User: The target is an alpha/beta hydrolase fold-3 domain-containing protein from a marine sediment metagenome.

Target sequence: MVISVEYHLAPEHPYPEGLEDSYLAIKWAVENKTELNIDENKIIVSGDSAGGNFSAVLAFMAKERKEFNIAKQILIYPATTFDYNGDIDEDSPFSASMRKVTRSMISLYFKGKVDSSDPYISPSMAKDFSNLPDALIAVGDQDFLYKSSLDYADKLDKAGNTVKFILYKTANHAFIDDTGNSEQADDLVHEVSLFIRK

Starting binder: MFIVSVRDDDRIIVESDNGGLKALVEALSKVMDEIEEAIDELARLYDDDDDVVTLDAESLRADARYSDALRAIAEVIERNGLEIELVRR

Structure prediction before any mutation:
Amino acid sequence: MVISVEYHLAPEHPYPEGLEDSYLAIKWAVENKTELNIDENKIIVSGDSAGGNFSAVLAFMAKERKEFNIAKQILIYPATTFDYNGDIDEDSPFSASMRKVTRSMISLYFKGKVDSSDPYISPSMAKDFSNLPDALIAVGDQDFLYKSSLDYADKLDKAGNTVKFILYKTANHAFIDDTGNSEQADDLVHEVSLFIRK
Amino acid sequence: MFIVSVRDDDRIIVESDNGGLKALVEALSKVMDEIEEAIDELARLYDDDDDVVTLDAESLRADARYSDALRAIAEVIERNGLEIELVRR
Repeated sequence: MVISVEYHLAPEHPYPEGLEDSYLAIKWAVENKTELNIDENKIIVSGDSAGGNFSAVLAFMAKERKEFNIAKQILIYPATTFDYNGDIDEDSPFSASMRKVTRSMISLYFKGKVDSSDPYISPSMAKDFSNLPDALIAVGDQDFLYKSSLDYADKLDKAGNTVKFILYKTANHAFIDDTGNSEQADDLVHEVSLFIRK
Repeated sequence: MFIVSVRDDDRIIVESDNGGLKALVEALSKVMDEIEEAIDELARLYDDDDDVVTLDAESLRADARYSDALRAIAEVIERNGLEIELVRR
């Protein structure tokens, strides 16, 4: 039995309320596993973009609180950092896209409460990447989240976690929303199904 | 351990738990750009419909059009006992 938890950001469930509610919902489901016919060893979190941020943070929460285990995390072009240390060319298309996503998340999800060094905001800022769920991370090479997604995968990998990283050549941000006609979106669905069955 | 899958210029998959994932993804991405250009050129010359090219380290070294990037990939392939299968769409 597999539980897949997907999170979509909504203005009525801002940080940290939505994050805590999702954590408690998983905890409740595990506490009632017999009635719900749940395998507590097959809990999977999944999300894209800001939902990828959410899923990555849930994995850290489960690791720290030790109340249940997340077996796998599926991070599709995840927003893993809001701490852009170092020089960003303001004229680059990636910088403009990062600013737009950052402003949207600050306004809608964080409600202006951003400490970009907090691992529960920027999971890439965590100090200890050991003992995290097996990860599938997928991103397009034209996505402004490509480099940060790859850096996150690298941190997980160096800490000894199993990481399946998928780079889609020529794909843009949100390429899975090109429904019905994207071979790359169909390929990702297939690769996710293989990863879940492992 | 590394598990590598490359399908034409469509996607690269790397699975790892031992470090080096980022370096391998970046190297393979560069090789994919060079291979794409060569496949497109061959397709123009022969007008064939063969969408699959299998590459190994010996084949990569033998083709002078790929020399610098493919040498790096050939070393990764040999060091880790990998194979690359290109599937052109």

Reply: All structures and binding effects here are computed estimates that experiments would need to confirm.

User: Binder Asn80, in helix 3, has no steady target contact. Is N80F worth synthesizing for tighter binding?

Reply: Likely yes: predicted binding improves, making this the parent. Phe80 also stays off the target. Elsewhere, binder Arg89 gains a salt bridge to target Glu183, but any effect of the edit is presumably indirect.

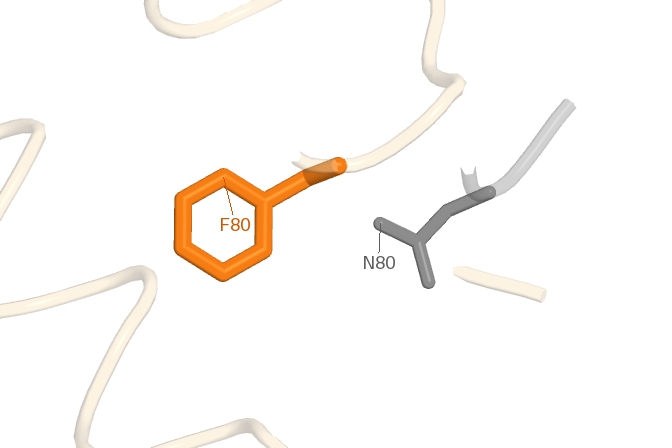
N80F, with no target residue nearby; close-ups show old side chains gray, new ones orange and target residues blue. Each close-up shows one of several predicted models, with close polar atoms joined by dashes; the description keeps to bonds found in a majority of the models.

User: Binder Asp10 hydrogen-bonds to target Lys169 and Gln184, Asp17 to Asp157, and Lys22 salt-bridges to Asp151. How would D10E+D17L+K22D fare?

Reply: Likely far worse than the parent. Glu10 keeps only its backbone bonds, while Asp22 loses the salt bridge and sits beside target Asp154. Repulsion may contribute, though no edit is isolated.

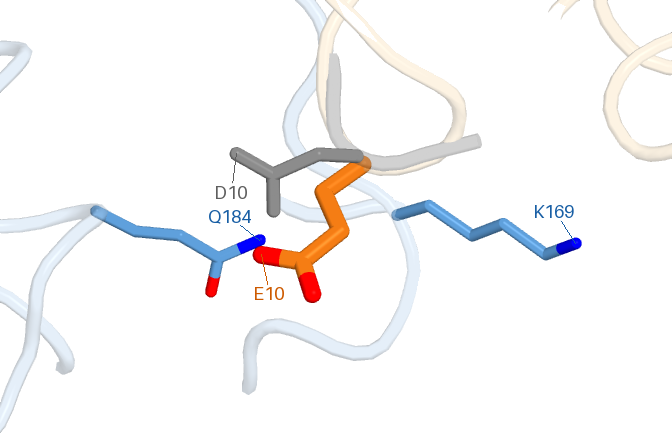
D10E with target Lys169 and Gln184.

User: Binder Ile12 pairs with and packs against target Leu167, Ser29 grazes Tyr146 and Leu167, and Ile39 lacks steady contact. Does I12L+S29A+I39L reduce affinity?

Reply: No, predicted affinity rises, and this becomes the parent. Those contacts persist, and binder Asp9 gains a salt bridge to target Lys169. Leucine may fit better and alanine favors helices, but the credit cannot be divided.

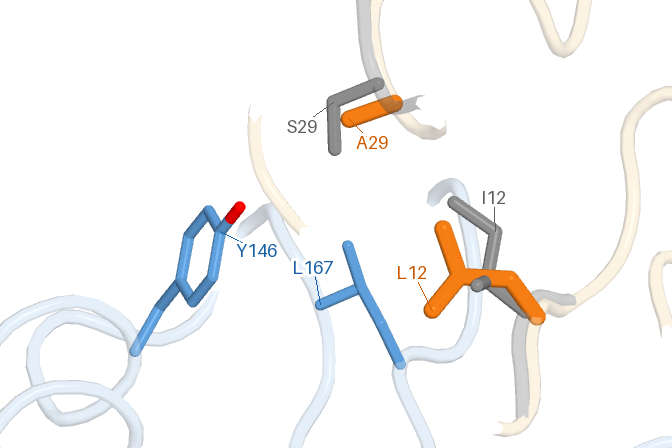
I12L and S29A with target Tyr146 and Leu167.

User: Binder Ala23, in helix 1, makes no lasting target contact. Does A23E retain, exceed or fall short of the parent's binding?

Reply: It is predicted to retain it, so the parent stays. Glu23 finds no partner either, probably because it faces solvent.

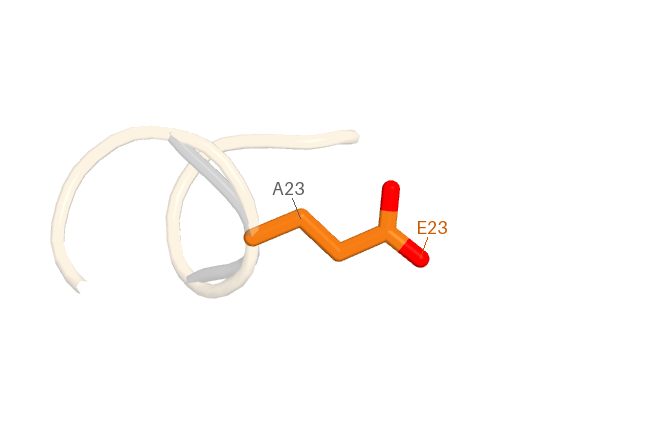
A23E, with no target residue nearby.

User: What's the verdict on F2P, at a binder loop position away from the interface?

Reply: Unfavorable, with much weaker predicted binding. Pro2 is also off the target, yet binder Leu12 stops packing against target Leu167. Proline may disturb the fold; direct contacts don't explain it.

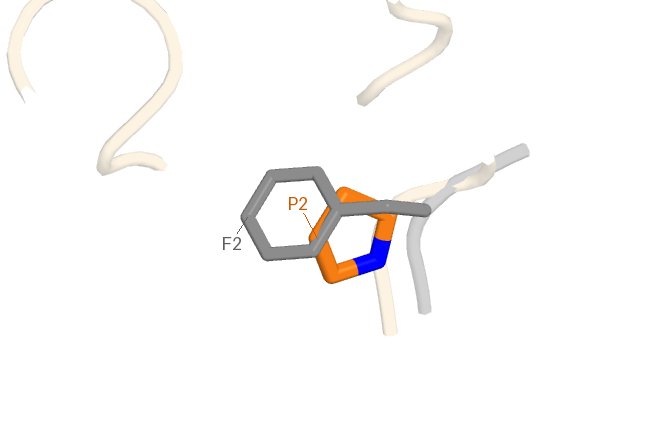
F2P, with no target residue nearby.

User: Binder Asp10 bonds to target Lys169 and Gln184, while helix residues Glu26 and Ala29 brush Leu150 and Tyr146/Leu167, respectively. Does D10R+E26F+A29G improve binding?

Reply: No, predicted binding declines sharply. Arg10 keeps its Lys169 pairing but loses Gln184, and both helix contacts vanish. Losing those bonds could hurt, as could glycine loosening the helix.

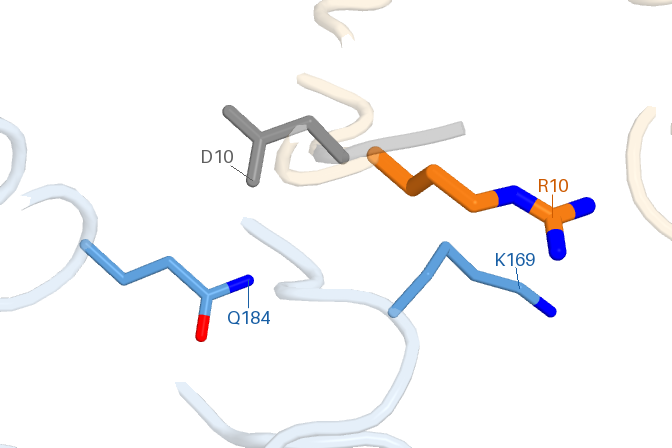
D10R with target Lys169 and Gln184.

User: The backbone of binder loop residue Asn18 hydrogen-bonds to target Asp157. Is N18S worth making?

Reply: No, its predicted binding is weaker than the parent's. Ser18 keeps that bond, so the local contacts offer no explanation. Asparagine may better support the turn's shape.

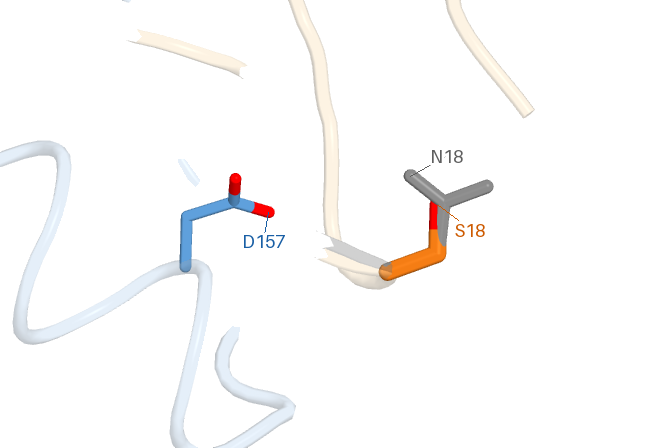
N18S with target Asp157.

User: In binder strand 2, Arg11 packs against target Tyr168 and salt-bridges to Asp187, and Ile13 rests on Lys164, Ile166 and Glu191. Ile73 has no steady contact. How would R11E+I13G+I73L do?

Reply: Likely far worse than the parent. Glu11 faces the like charges of target Asp187 and Glu191, and Gly13 only grazes the target strand. Repulsion and lost packing plausibly add up.

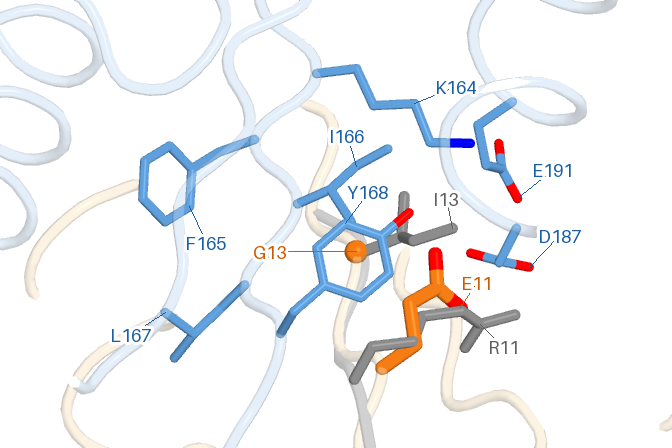
R11E and I13G with target Lys164 through Tyr168, Asp187 and Glu191.

User: Does R11E+D17S+Y66P reduce affinity? It changes that arginine again, plus binder Asp17, backbone-bonded to target Asp157, and Tyr66, in a noncontacting loop.

Reply: Yes, predicted affinity decreases. Ser17 keeps its bond, but Glu11 again trades a salt bridge for nearby negative charges. Both candidates suggest this patch prefers a positive residue, though neither tests R11E alone.

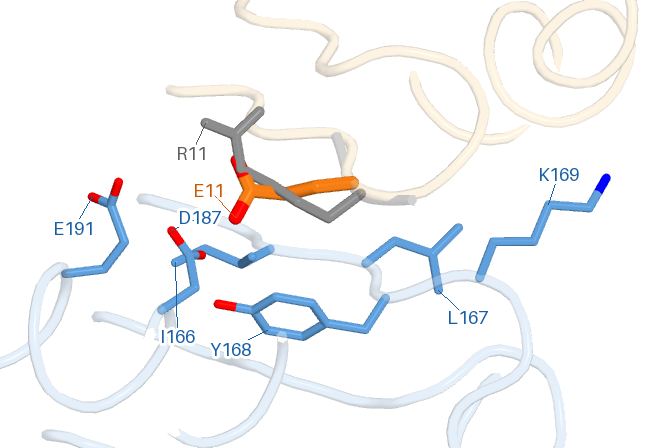
R11E with target Tyr168, Asp187 and Glu191.

User: Binder Arg7, in strand 1, salt-bridges to target Asp187, and the Asp17 and Gly20 backbones bond to Asp157. Where does R7K+D17E+G20I stand against the parent?

Reply: It falls far short in the predictions. Lys7 loses the bridge despite keeping its charge. Both loop bonds survive, and Glu17 adds one to target Thr162. Lysine's shorter reach or isoleucine straining the turn could be responsible.

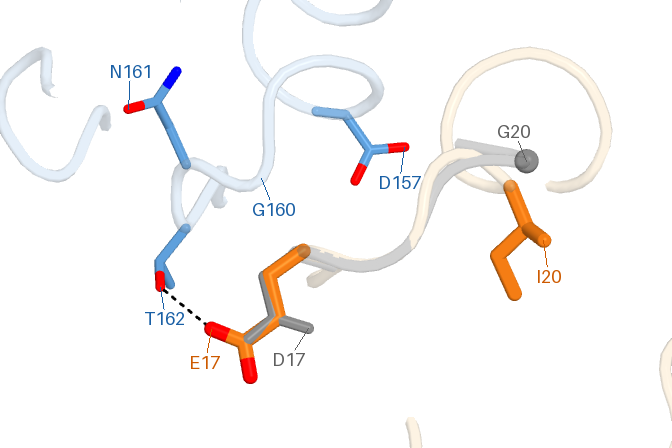
D17E and G20I with target Asp157 and Thr162.

User: Binder Ser16, ending strand 2, hydrogen-bonds to target Asp157 and pairs with Val163. What's the verdict on S16Q?

Reply: Strongly unfavorable for predicted binding. Gln16 keeps both bonds and presses against Asp157, while binder Arg7 and Asp9 lose their salt bridges. The larger side chain may shift the whole strand.

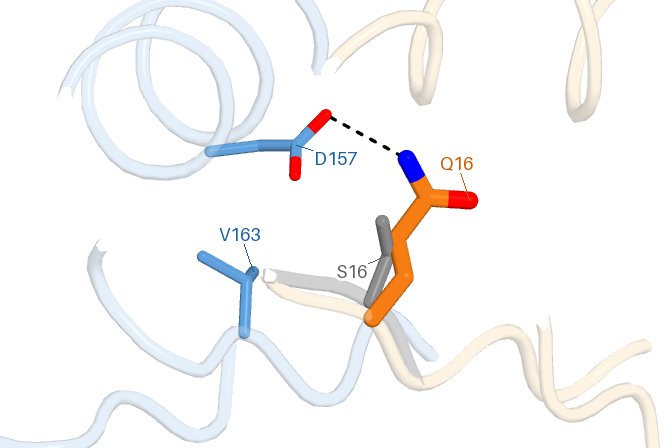
S16Q with target Asp157 and Val163.

User: Binder Arg7 pairs with target Asp187, Asp10 with Lys169 and Gln184, and Val25 packs against Leu150 and Phe165. Does R7A+D10S+V25P improve binding?

Reply: No, predicted binding drops steeply, and the binder has no reliable placement, so new contacts are unknown. Proline within helix 1 is one suspect, and the missing arginine another.

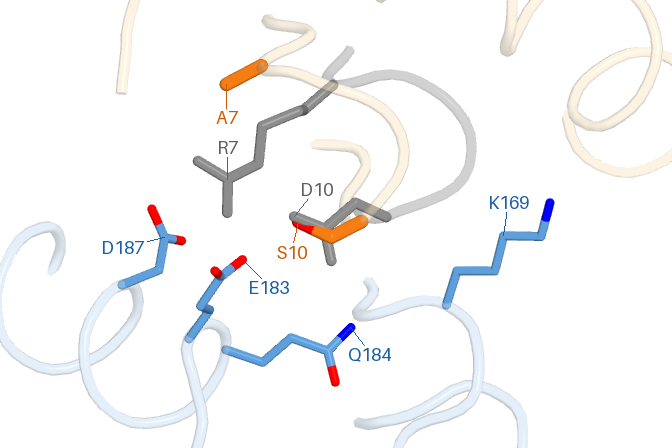
D10S and R7A with target Lys169, Glu183, Gln184 and Asp187.

User: Binder Val52, in strand 3, and loop residues Ala57 and Leu82 all lack steady target contacts. Is V52S+A57S+L82A worth synthesizing?

Reply: Likely yes. Predicted binding improves, and it becomes the parent. The new residues also stay off the target, leaving the gain unexplained by contacts.

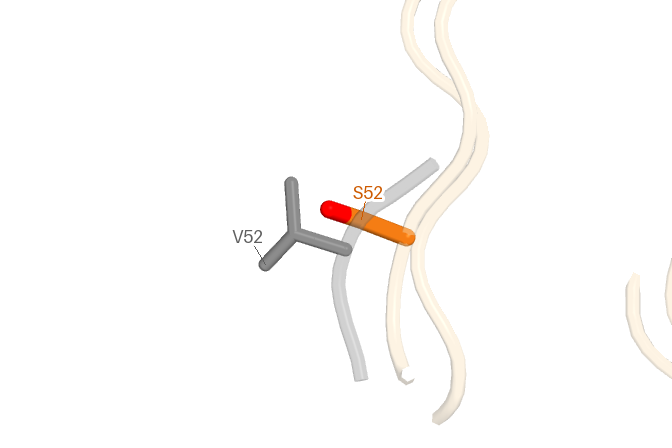
V52S, with no target residue nearby.

User: Binder Asp10 bonds to target Lys169 and Gln184, Ile13 packs against Lys164, Ile166 and Glu191, and Asp17 bonds to Asp157. How would D10L+I13E+D17T fare?

Reply: Likely far worse than the parent. Leu10 and Thr17 add packing, but Leu10 loses one Gln184 bond. Glu13 bridges to Lys164 while sitting near Glu191. That repulsion and the lost bond may outweigh the additions.

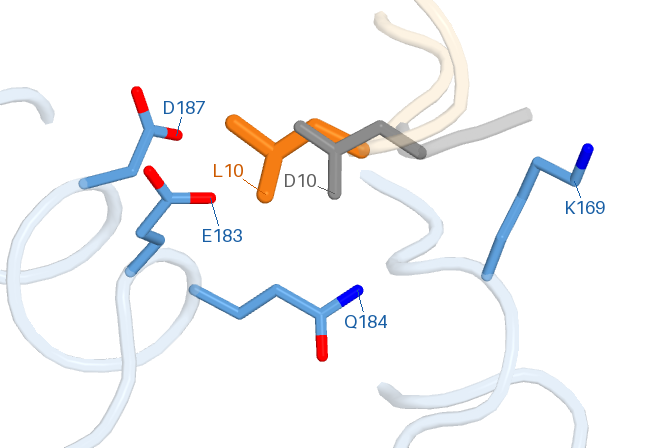
D10L with target Lys169, Glu183, Gln184 and Asp187.

User: Does D10E+I13V+N18S reduce affinity? It alters the same Asp10 and Ile13, plus binder Asn18, bonded to target Asp157.

Reply: Yes, predicted affinity falls greatly. Glu10 loses Gln184 and approaches target Glu183, and the shorter Val13 no longer reaches Glu191. N18S was unfavorable alone, so all three may contribute.

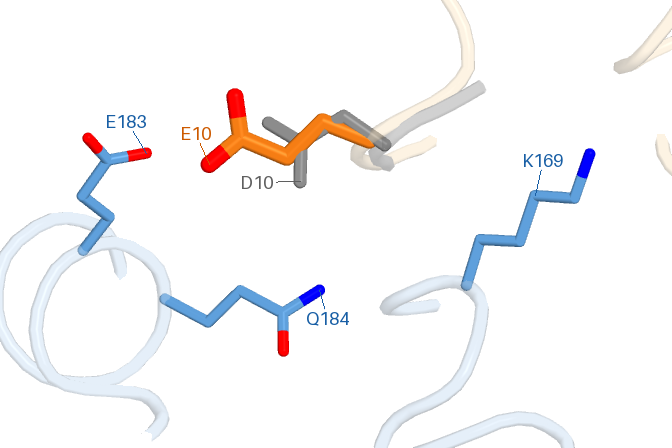
D10E with target Lys169, Glu183 and Gln184.

User: Binder Val14, in strand 2, pairs backbones with target Phe165. How does V14D compare with the parent?

Reply: Its predicted binding falls far short, with no dependable pose. Aspartate suits strands poorly and would probably bury a charge near Phe165.

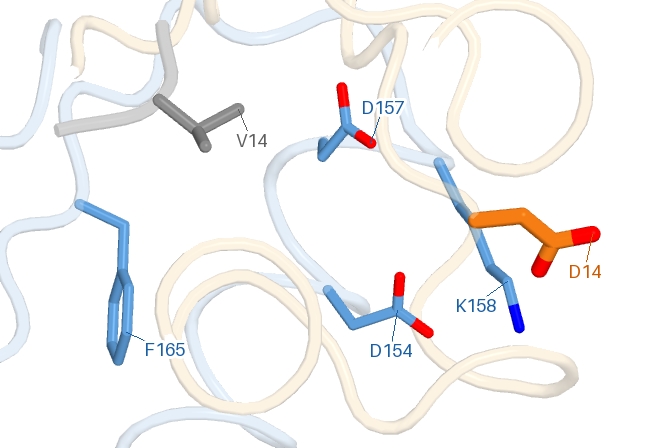
V14D, laid onto the parent's pose, with target Asp154, Asp157, Lys158 and Phe165.

User: Binder loop residue Asp33 lightly contacts target Lys169. What's the verdict on D33L?

Reply: Unfavorable, with weaker predicted binding. Leu33 still brushes Lys169, but binder Asp9 loses its salt bridge there. Negative charge nearby may help position that lysine.

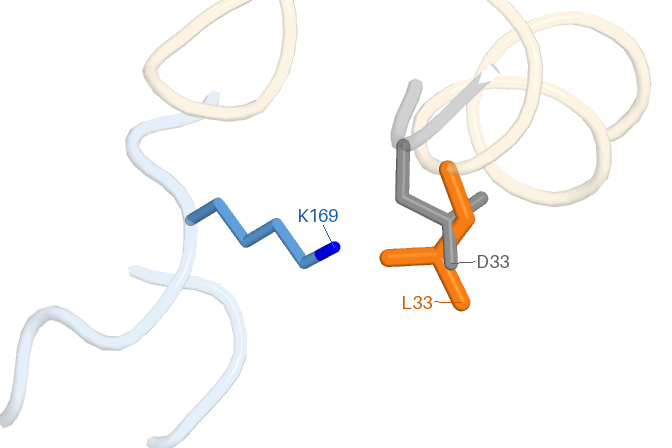
D33L with target Lys169.

User: Which design is best overall, and what does this target want?

Reply: The best carries N80F+I12L+S29A+I39L+V52S+A57S+L82A and is predicted to bind far better than the start, with a confidently modelled interface.

Final binder: MFIVSVRDDDRLIVESDNGGLKALVEALAKVMDEIEEALDELARLYDDDDDSVTLDSESLRADARYSDALRAIAEVIERFGAEIELVRR

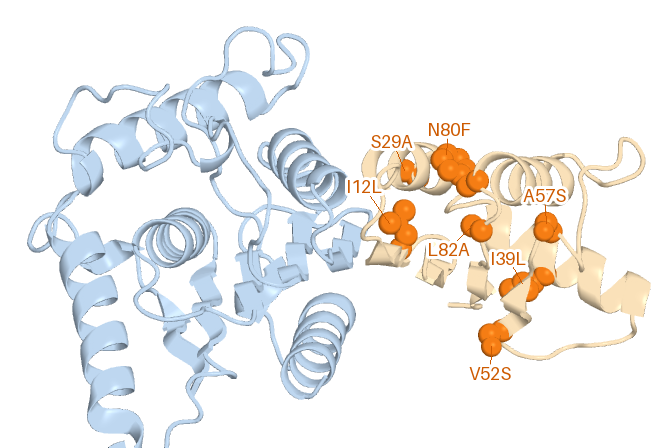
The final complex, target pale blue and binder pale orange, with changed side chains as orange spheres.

The predictions favor a binder strand, residues 10 to 16, paired with target Val163 through Lys169. It suits hydrophobic side chains at 12, 13 and 14 and a small serine at 16. The following turn offers backbone bonds to target Asp157 and does best retaining Asn18 and, less certainly, Gly20. Binder Leu21 and Val25 cover target Phe165.

Charges should complement the target: binder Arg7 and Arg11 for Asp187, Lys22 for Asp151, Glu15 for Lys198, and Asp9 and Asp33 near Lys169. Asp10 bonds to Gln184, and every replacement appears in a poorer candidate, though never alone.

The predictions disfavor acids at 11, 13, 14 or 22, bulk at 16, and new prolines, although several of these appear only in combinations. The predicted gains come from conservative or off-interface edits that preserve the paired strand.